# Side-chain requirements of a minibinder against CzrA

## The target and its site

CzrA is a bacterial transcriptional repressor of the helix-turn-helix type. The site examined here combined a largely hydrophobic helical surface with neighboring loops and several acidic side chains.

Target sequence: MIEKMSSACSLAGMAGKKSPLTEGALELVARRFAVLSEPMRLRLIQALFDGEKNVTTLAEAAGGTQANISRHLQTLTEAHLLQRRKEGLQVFYSIADPSIFQLCELVCGSIEKRLAAQAEAFKKS

Starting minibinder, 81 residues: GREAARAELRRLLAPDVVVTEESADRLLRLAMELADPADAEFARQMHRGIRNQLALPPTEQNREMIRGIQGALTIRFILRQ

Here is the predicted structure of the unmutated complex.
């Protein structure tokens, strides 16, 4: 069932429809994946799955300096994956796009399945 | 057993089921019955996420966030068999 594919890219571009994504939409999709292609940014996203955190807490959770993670947090915010709010002198970040929860699980699950299959094949050799 | 726990978890994760503090706690208990050690921390993190959203004033954004978390739980514990 074409409509059961969960990825917006897959449904719009791969479902056999005659209208592939426009060049503008393709650029937006490519930008989203480029933003996600950095391990530090993935660690920051995962650290925020249970709620908002300030920069100090995020630096501790992700294993970076505040200066380094602040640049990544800005990139994620500009990409609309995170949002921020100020409270006094502190800045708090939180997930802005709830689709990231499912995207991360789908990708991690696919990778884990492939690694498990590789481990089983090696055990048989 | 585990099949019964998975069936009840699937029911609680259904898109039309309203999540309360009580049902969120039940989701965690059922997920923990199904979890290996790696899944246990994931289940606890998702439970904290739901509880933190429920503690905020109810908005459509907060409900969408909870649905996103429910989707991740469904993928991990229901679809990944």
């Amino acid at each position: 069932m074409i409509e059961k594919m969960s990825s917006a890219c897959s449904l719009a571009g791969m479902a056999g429809k005659k209208s592939p994504l426009t060049e503008g939409a393709l650029e937006l999709v490519a930008r989203r994946f480029a933003v996600l292609s950095e391990p530090m940014r993935l660690r920051l996203i995962q650290a925020l799955f249970d709620g908002e955190k300030n920069v100090t807490t995020l630096a501790e959770a992700a294993g970076g300096t505040q200066a380094n993670i602040s640049r990544h947090l800005q990139t994620l915010t500009e990409a609309h994956l995170l949002q921020r709010r100020k409270e006094g002198l502190q800045v708090f970040y939180s997930i802005a796009d709830p689709s990231i929860f499912q995207l991360c699980e789908l990708v991690c699950g696919s990778i884990e399945k492939r690694l498990a299959a590789q481990a089983e094949a090696f055990k048989k050799s | 057993g585990r099949e019964a726990a998975r069936a009840e978890l699937r029911r609680l994760l259904a898109p039309d089921v309203v999540v309360t503090e009580e049902s969120a706690d039940r989701l965690l208990r059922l997920a923990m019955e199904l979890a290996d050690p790696a899944d246990a921390e994931f289940a606890r993190q998702m439970h904290r996420g739901i509880r933190n959203q429920l503690a905020l004033p109810p908005t459509e954004q907060n409900r969408e966030m909870i649905r996103g978390i429910q989707g991740a739980l469904t993928i991990r514990f229901i679809l990944r068999q």

Binder helix 3 lay against Gln46, Phe49 and Asp50 of the target, while helix 4 ran from target Ile95 and Pro98 across Phe101 toward Glu105 and Glu112. Each round applied one or more changes to the best design so far, called the template, and compared the result with it. All structures and effects on binding were computed by a model, and none was measured.

## The Glu105 edge and binder helix 4

Round 1 introduced Phe42Gln in binder helix 3, where the phenylalanine had rested on target Glu105. The change was predicted to impair binding. Gln42 made no lasting contact, and binder Met46 shifted from target Phe49 to Glu105. The ring probably offered a packing surface that a flexible amide could not supply.

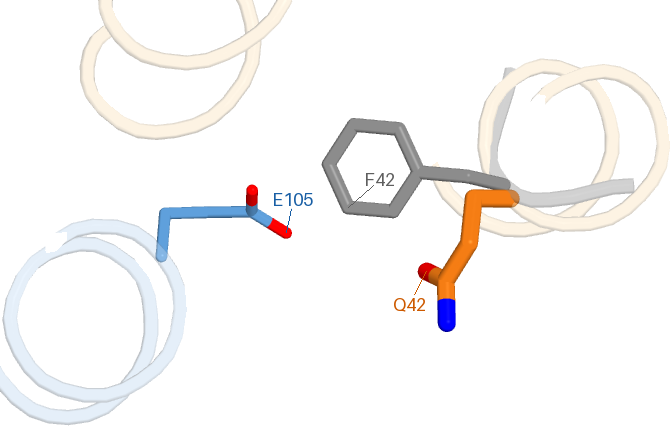
Binder Phe42Gln beside target Glu105, with the old side chain in gray, the new one in orange and the target in blue. Only one of the repeated predictions is pictured each time, with dashes for its possible hydrogen bonds; the text counts only contacts that most of the models share.

Round 2 combined Ala14Gly + Gln45Leu + Ile75Leu. Ala14 lay in a binder loop without stable target contact. Gln45 had hydrogen-bonded to the backbone of target Gln46 and packed against Phe49 and Asp50, while Ile75 had covered target Gln102, Glu105 and Leu106. The variant underperformed severely in silico and could not be placed reliably on the target. Loss of the amide's hydrogen bond or altered branching at position 75 may have contributed.

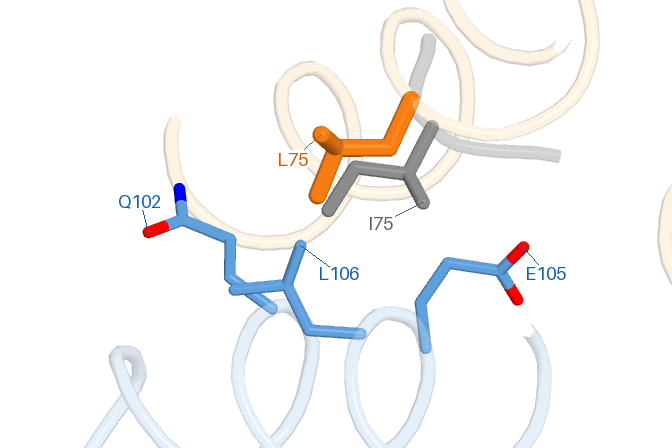
Binder Ile75Leu with target Gln102, Glu105 and Leu106.

In round 3, Gly68Met added a side chain where helix 4 had only grazed target Pro98, Phe101 and Gln102. This was predicted to destabilize the complex greatly, and no dependable binding mode emerged. Glycine's sparse contacts may have reflected an approach too close to admit a methionine.

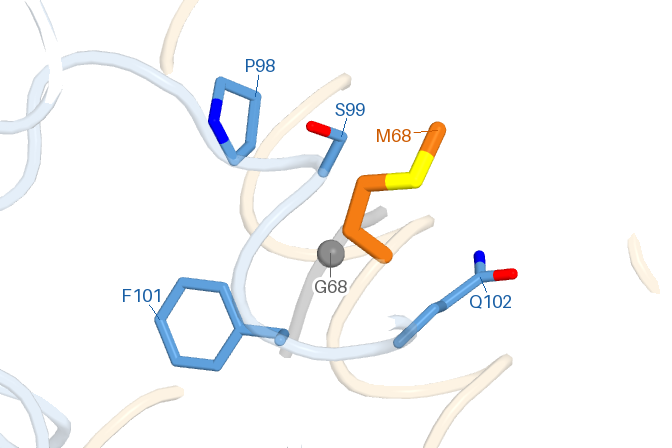
Binder Gly68Met with target Pro98, Ser99, Phe101 and Gln102.

Round 4 tested Gln45Phe + Glu64Ile + Ile75Met. Binder Gln45 had engaged target Gln46, Phe49 and Asp50, Glu64 had brushed target Pro98, and Ile75 had rested on target Gln102, Glu105 and Leu106. The set was predicted to be strongly deleterious, leaving the binder's position uncertain. As in round 2, a hydrogen-bonding amide and a β-branched side chain were removed together, so neither loss could be singled out.

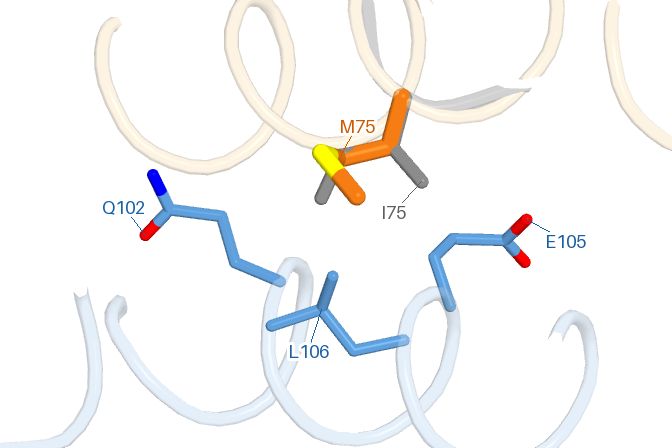
Binder Ile75Met, superposed on the template's pose, with target Gln102, Glu105 and Leu106.

Round 5 spanned helix 4 with Gln61Val + Ile69Gly + Arg80Lys. Gln61 had lightly touched target Ala96, and Ile69 had packed against target Phe101. Arg80 had formed salt bridges with target Glu105 and Glu112, bonded to the Glu105 backbone and lain against Gly109. Binding was predicted to be greatly impaired, and no reliable complex was obtained. Glycine probably removed hydrophobic packing and loosened the helix, while lysine may have lacked the reach of arginine's broad guanidinium group.

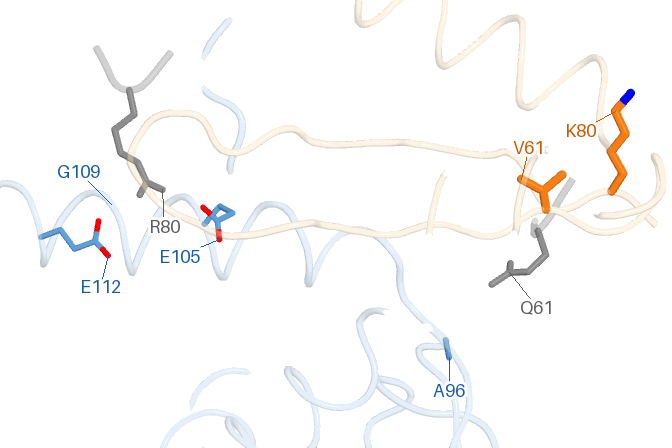
Binder Arg80Lys and Gln61Val, superposed on the template's pose, with target Ala96, Glu105, Gly109 and Glu112.

Round 6 made Gly71Lys at a helix 4 position in marginal contact with target Gln102. The change was predicted to be neutral, and the starting design remained the template. Lys71 packed against Gln102, and binder Met46 gained contact with target Phe101. This position evidently had room for a long side chain, although the added packing brought no apparent advantage.

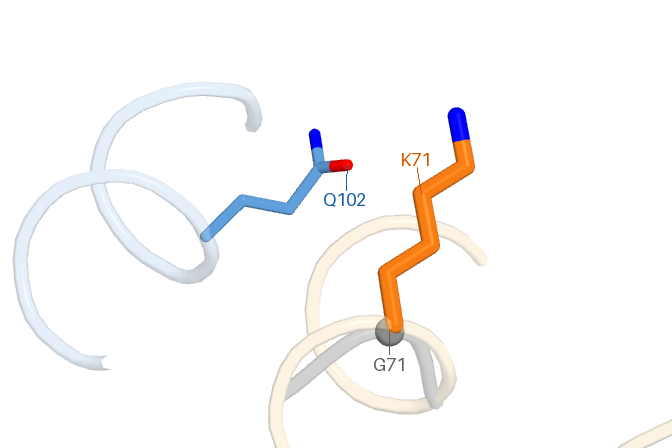
Binder Gly71Lys beside target Gln102.

## The target loops around Asp50 and Ala96

Round 7 introduced Gln53Arg in helix 3, where the glutamine had held no persistent contact with the target. The variant outperformed the starting design by a wide margin in silico and became the template. Arg53 hydrogen-bonded to the backbone of target Leu48 and Phe49. Elsewhere, binder Met65 gained packing on target Asp97, and binder Gln45 lost its packing on target Asp50. The longer arginine probably reached carbonyl oxygens exposed at the end of the target helix, which are good partners for a positively charged donor.

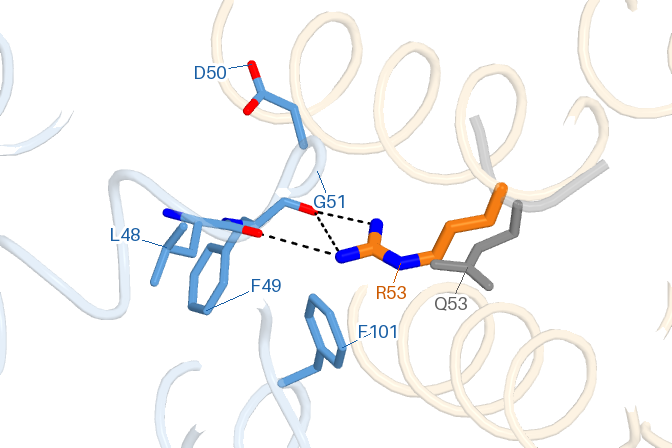
Binder Gln53Arg with target Leu48, Phe49, Asp50, Gly51 and Phe101.

In round 8, Glu64Trp enlarged a helix 4 residue that had skimmed target Pro98. A large destabilization of the complex was predicted. Trp64 did pack against Pro98, but binder Gln61 exchanged the hydrogen bond it made to target Gln83 in this template for one to the target Ala96 backbone. These contacts did not readily explain so large a penalty.

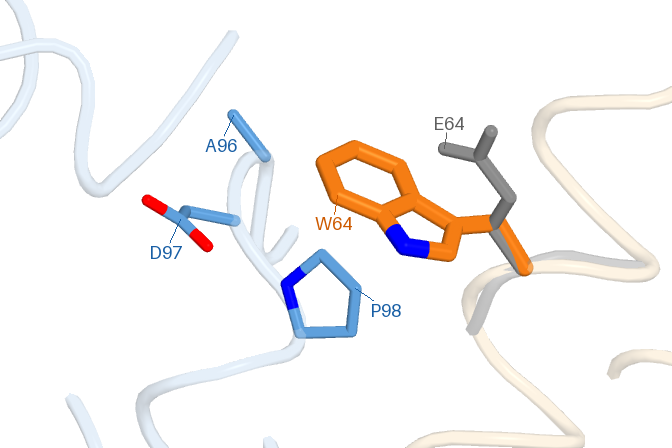
Binder Glu64Trp with target Ala96, Asp97 and Pro98.

Round 9 brought together Val17Gln + Asp39Ser + Gln61Arg. Of the original binder residues, only Gln61 had a steady partner, through its hydrogen bond to target Gln83. The combination was predicted to be neutral and was not retained. Arg61 kept that bond and the other two positions stayed out of contact, consistent with an essentially unaltered interface.

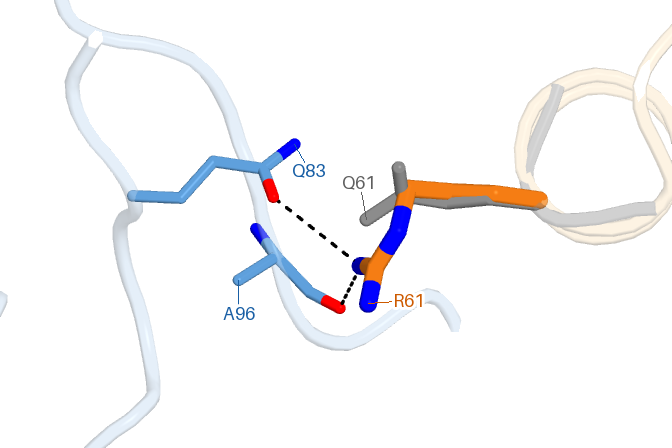
Binder Gln61Arg with target Gln83 and Ala96.

Round 10 applied Gly49Gln + Glu64Lys + Gly68Asn. Binder Gly49 had made glancing contact with target Phe49 and Asp50, Glu64 with target Pro98, and Gly68 with target Pro98, Phe101 and Gln102. Together the changes were predicted to impair binding severely, and the binder found no well-defined orientation. Crowding at either glycine position was plausible, though the charge reversal at 64 could also have mattered.

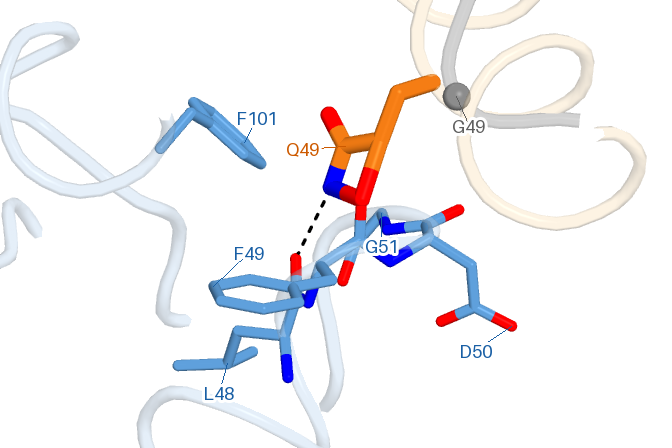
Binder Gly49Gln with target Leu48, Phe49, Asp50, Gly51 and Phe101.

## The surface around target Phe101

Round 11 tested Gly68Leu alone, at the binder glycine lying just against target Pro98, Phe101 and Gln102. It was predicted to be highly deleterious, with no trustworthy placement of the binder. Leucine favors helices and would normally suit an aromatic neighbor, so lack of space was the likelier cause. That reading also fitted the methionine and asparagine variants.

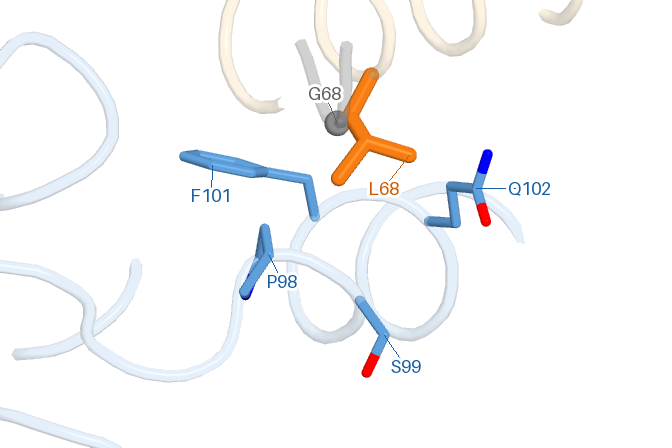
Binder Gly68Leu with target Pro98, Ser99, Phe101 and Gln102.

One helical turn further along, round 12 made Ala72Val, where the binder's methyl group had sat on target Phe101. The variant markedly underperformed the template in silico. Val72 touched both Phe101 and Glu105 of the target, and binder Gln45 regained target Asp50, but binder Phe42 lost its packing on Glu105. The branched side chain may have disturbed a snug fit, and valine is also less suited to a helix than alanine.

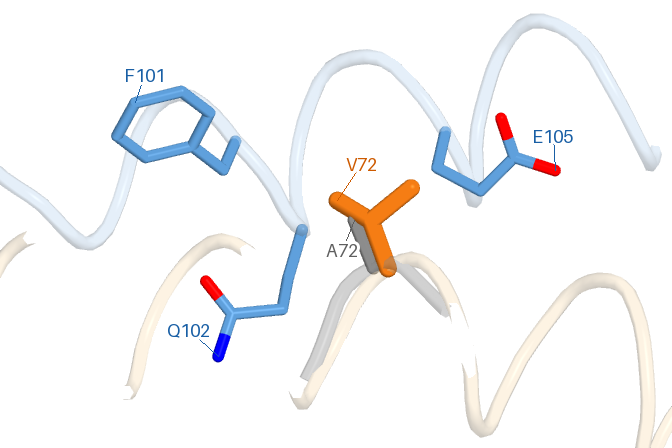
Binder Ala72Val with target Phe101, Gln102 and Glu105.

Round 13 combined Phe42Arg + Met65Trp + Ala72Tyr. Binder Phe42 had lain on target Glu105, Met65 along target Ile95 through Pro98, and Ala72 on target Phe101. The changes were predicted to destabilize the complex profoundly, and its geometry could not be assigned with confidence. Large rings at 65 and 72 probably overfilled the interface, although their effects were not separated from that of Arg42.

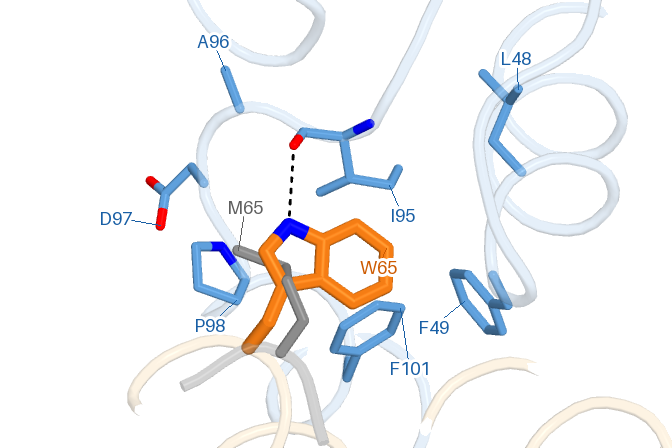
Binder Met65Trp with target Leu48, Phe49, Ile95 through Pro98, and Phe101.

## The polar rim and the binder's periphery

Round 14 introduced Gly1Ser + Phe42Tyr + Gln61Arg. The binder's terminal glycine had no regular partner, Phe42 had packed against target Glu105, and Gln61 had bonded to target Gln83. This set was predicted to improve binding, and all three changes entered the template. Tyr42 kept the ring packing and added a hydrogen bond to Glu105. Arg61 lay against target Ala96 and bonded to its backbone, binder Gln45 recovered its packing on target Asp50, and Ser1 remained free. Because Gln61Arg had belonged to a neutral set in round 9, the tyrosine hydroxyl was an attractive explanation, but no variant isolated it.

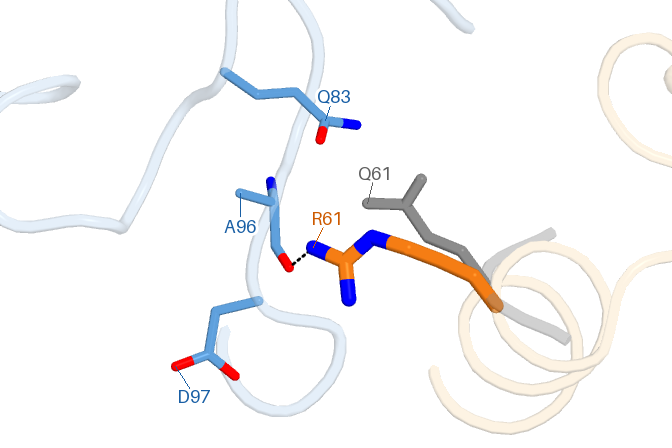
Binder Gln61Arg with target Gln83, Ala96 and Asp97.

Round 15 tested Gln45Arg + Arg61Gln + Arg63Gln. Binder Gln45 had bonded to the target Gln46 backbone while resting on Phe49 and Asp50, Arg61 had engaged target Ala96, and Arg63 had no consistent contact. The predicted effect was deleterious. Arg45 retained only the Phe49 packing, Gln61 returned to target Gln83, and Gln63 stayed unengaged. The lost backbone bonds at 45 and 61 may have been responsible, perhaps along with reduced positive charge near an acidic site.

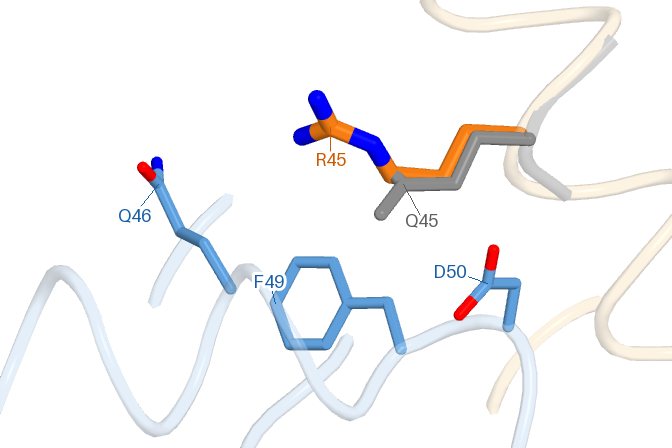
Binder Gln45Arg with target Gln46, Phe49 and Asp50.

In round 16, the changes were Arg53Met + Gly71Ser + Ile75Val. Arg53 had bonded to the backbone of target Leu48 and Phe49, Gly71 had grazed target Gln102, and Ile75 had spanned target Gln102, Glu105 and Leu106. In silico, the variant underperformed substantially. Met53 lost steady contact, and Val75 no longer reached Gln102, against which Ser71 now packed. Binder Met65 moved from target Ala96 and Asp97 to Phe101, and binder Arg61 also lost its Ala96 packing. Methionine's inability to donate the backbone hydrogen bonds was a likely contributor, given round 7.

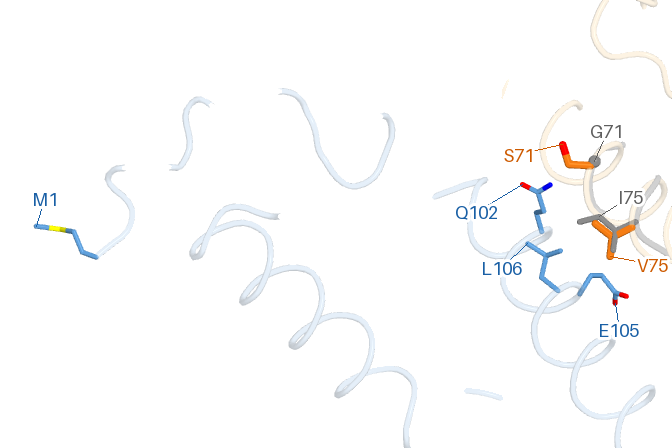
Binder Ile75Val and Gly71Ser with target Gln102, Glu105 and Leu106.

Round 17 made Arg61Leu + Ile69Asp + Arg80Lys. These binder positions had held, respectively, target Ala96, the Phe101 ring, and the acidic pair Glu105 and Glu112. A severe impairment of binding was predicted, and no credible docked arrangement resulted. Burying a carboxylate against Phe101 would probably be costly, but both arginines were replaced at the same time, leaving the cause unresolved.

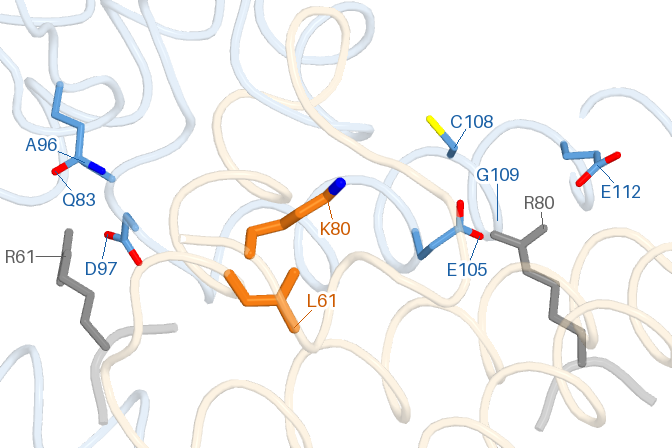
Binder Arg80Lys and Arg61Leu, superposed on the template's pose, with target residues including Gln83, Ala96, Glu105 and Glu112.

Round 18 examined Val17Gln by itself, at a binder loop position with no sustained target contact. It was predicted to be neutral, and the template stayed as it was. Gln17 likewise found no partner. Binder Arg61 lost its packing on target Ala96, which suggested that this packing mattered little.

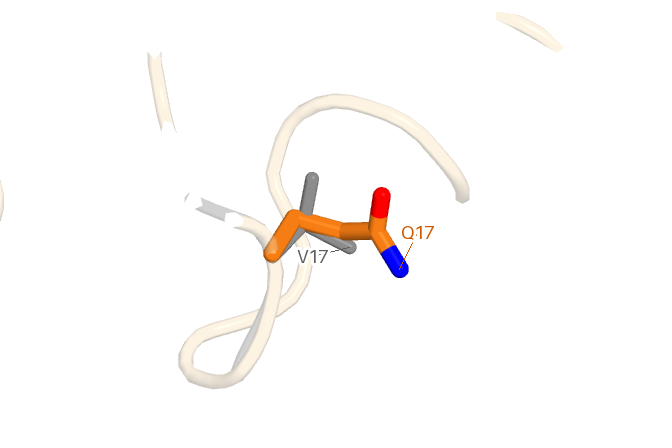
Binder Val17Gln, with no target residue near enough to be drawn.

Round 19 combined Tyr42His + Arg61Gln + Arg76Asn. Binder Tyr42 and Arg76 had both packed against target Glu105, the former with a hydrogen bond and the latter with a salt bridge, while Arg61 had bonded to target Ala96. The set was predicted to destabilize the complex. His42 and Asn76 still hydrogen-bonded to Glu105, but the packing at 42 and the salt bridge at 76 disappeared, and Gln61 switched to target Gln83. Binder Arg80 also lost its bridge to target Glu112, and binder Gln45 its packing on target Asp50. Hydrogen bonds from smaller side chains apparently did not compensate for the lost packing and charge pairing.

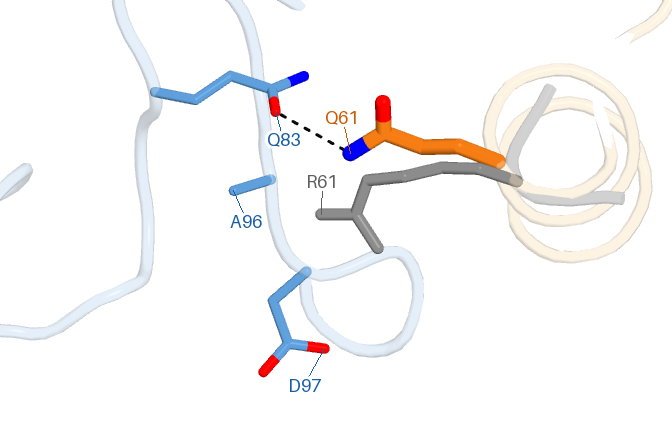
Binder Arg61Gln with target Gln83, Ala96 and Asp97.

## The interface as a whole

The best design was the template established in round 14, carrying Gly1Ser + Phe42Tyr + Gln53Arg + Gln61Arg. It greatly outperformed the starting design in silico, and its interface was predicted with confidence.

Final sequence: SREAARAELRRLLAPDVVVTEESADRLLRLAMELADPADAEYARQMHRGIRNRLALPPTERNREMIRGIQGALTIRFILRQ

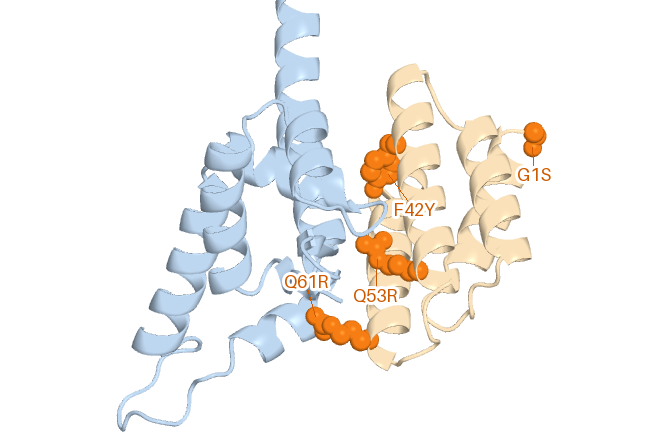
The final complex, with the target in pale blue, the binder in pale orange and the side chains that differ from the start as orange spheres.

The predictions favored a closely fitted hydrophobic center. Binder Met65 lay along target Ile95 through Pro98, Ile69 and Ala72 met target Phe101, and Ile75 covered target Gln102, Glu105 and Leu106. Single changes supported keeping binder Gly68 and Ala72 small and avoiding tryptophan at 64. The case for retaining binder Gly49, Met65, Ile69 and Ile75 rested on their contacts and on combined changes.

Around that center, the predictions favored hydrogen bonds to the target backbone. Binder Arg53, reaching target Leu48 and Phe49, gave the clearest gain, alongside existing bonds from binder Gln45 and Asn52 and a less certain contribution from Arg61. The target's acidic residues were matched by binder arginines, with Arg48 at Asp50, Arg76 at Glu105, and Arg80 at Glu105 and Glu112. Binder position 42 was best served by a ring that packed against Glu105, with tyrosine adding a hydrogen bond, while positions 17 and 71 tolerated substitution without benefit. Designs fared worse in the predictions when they crowded target Phe101, or when their changes included removing its hydrophobic partner at 69 or giving up backbone bonds and salt bridges at the rim.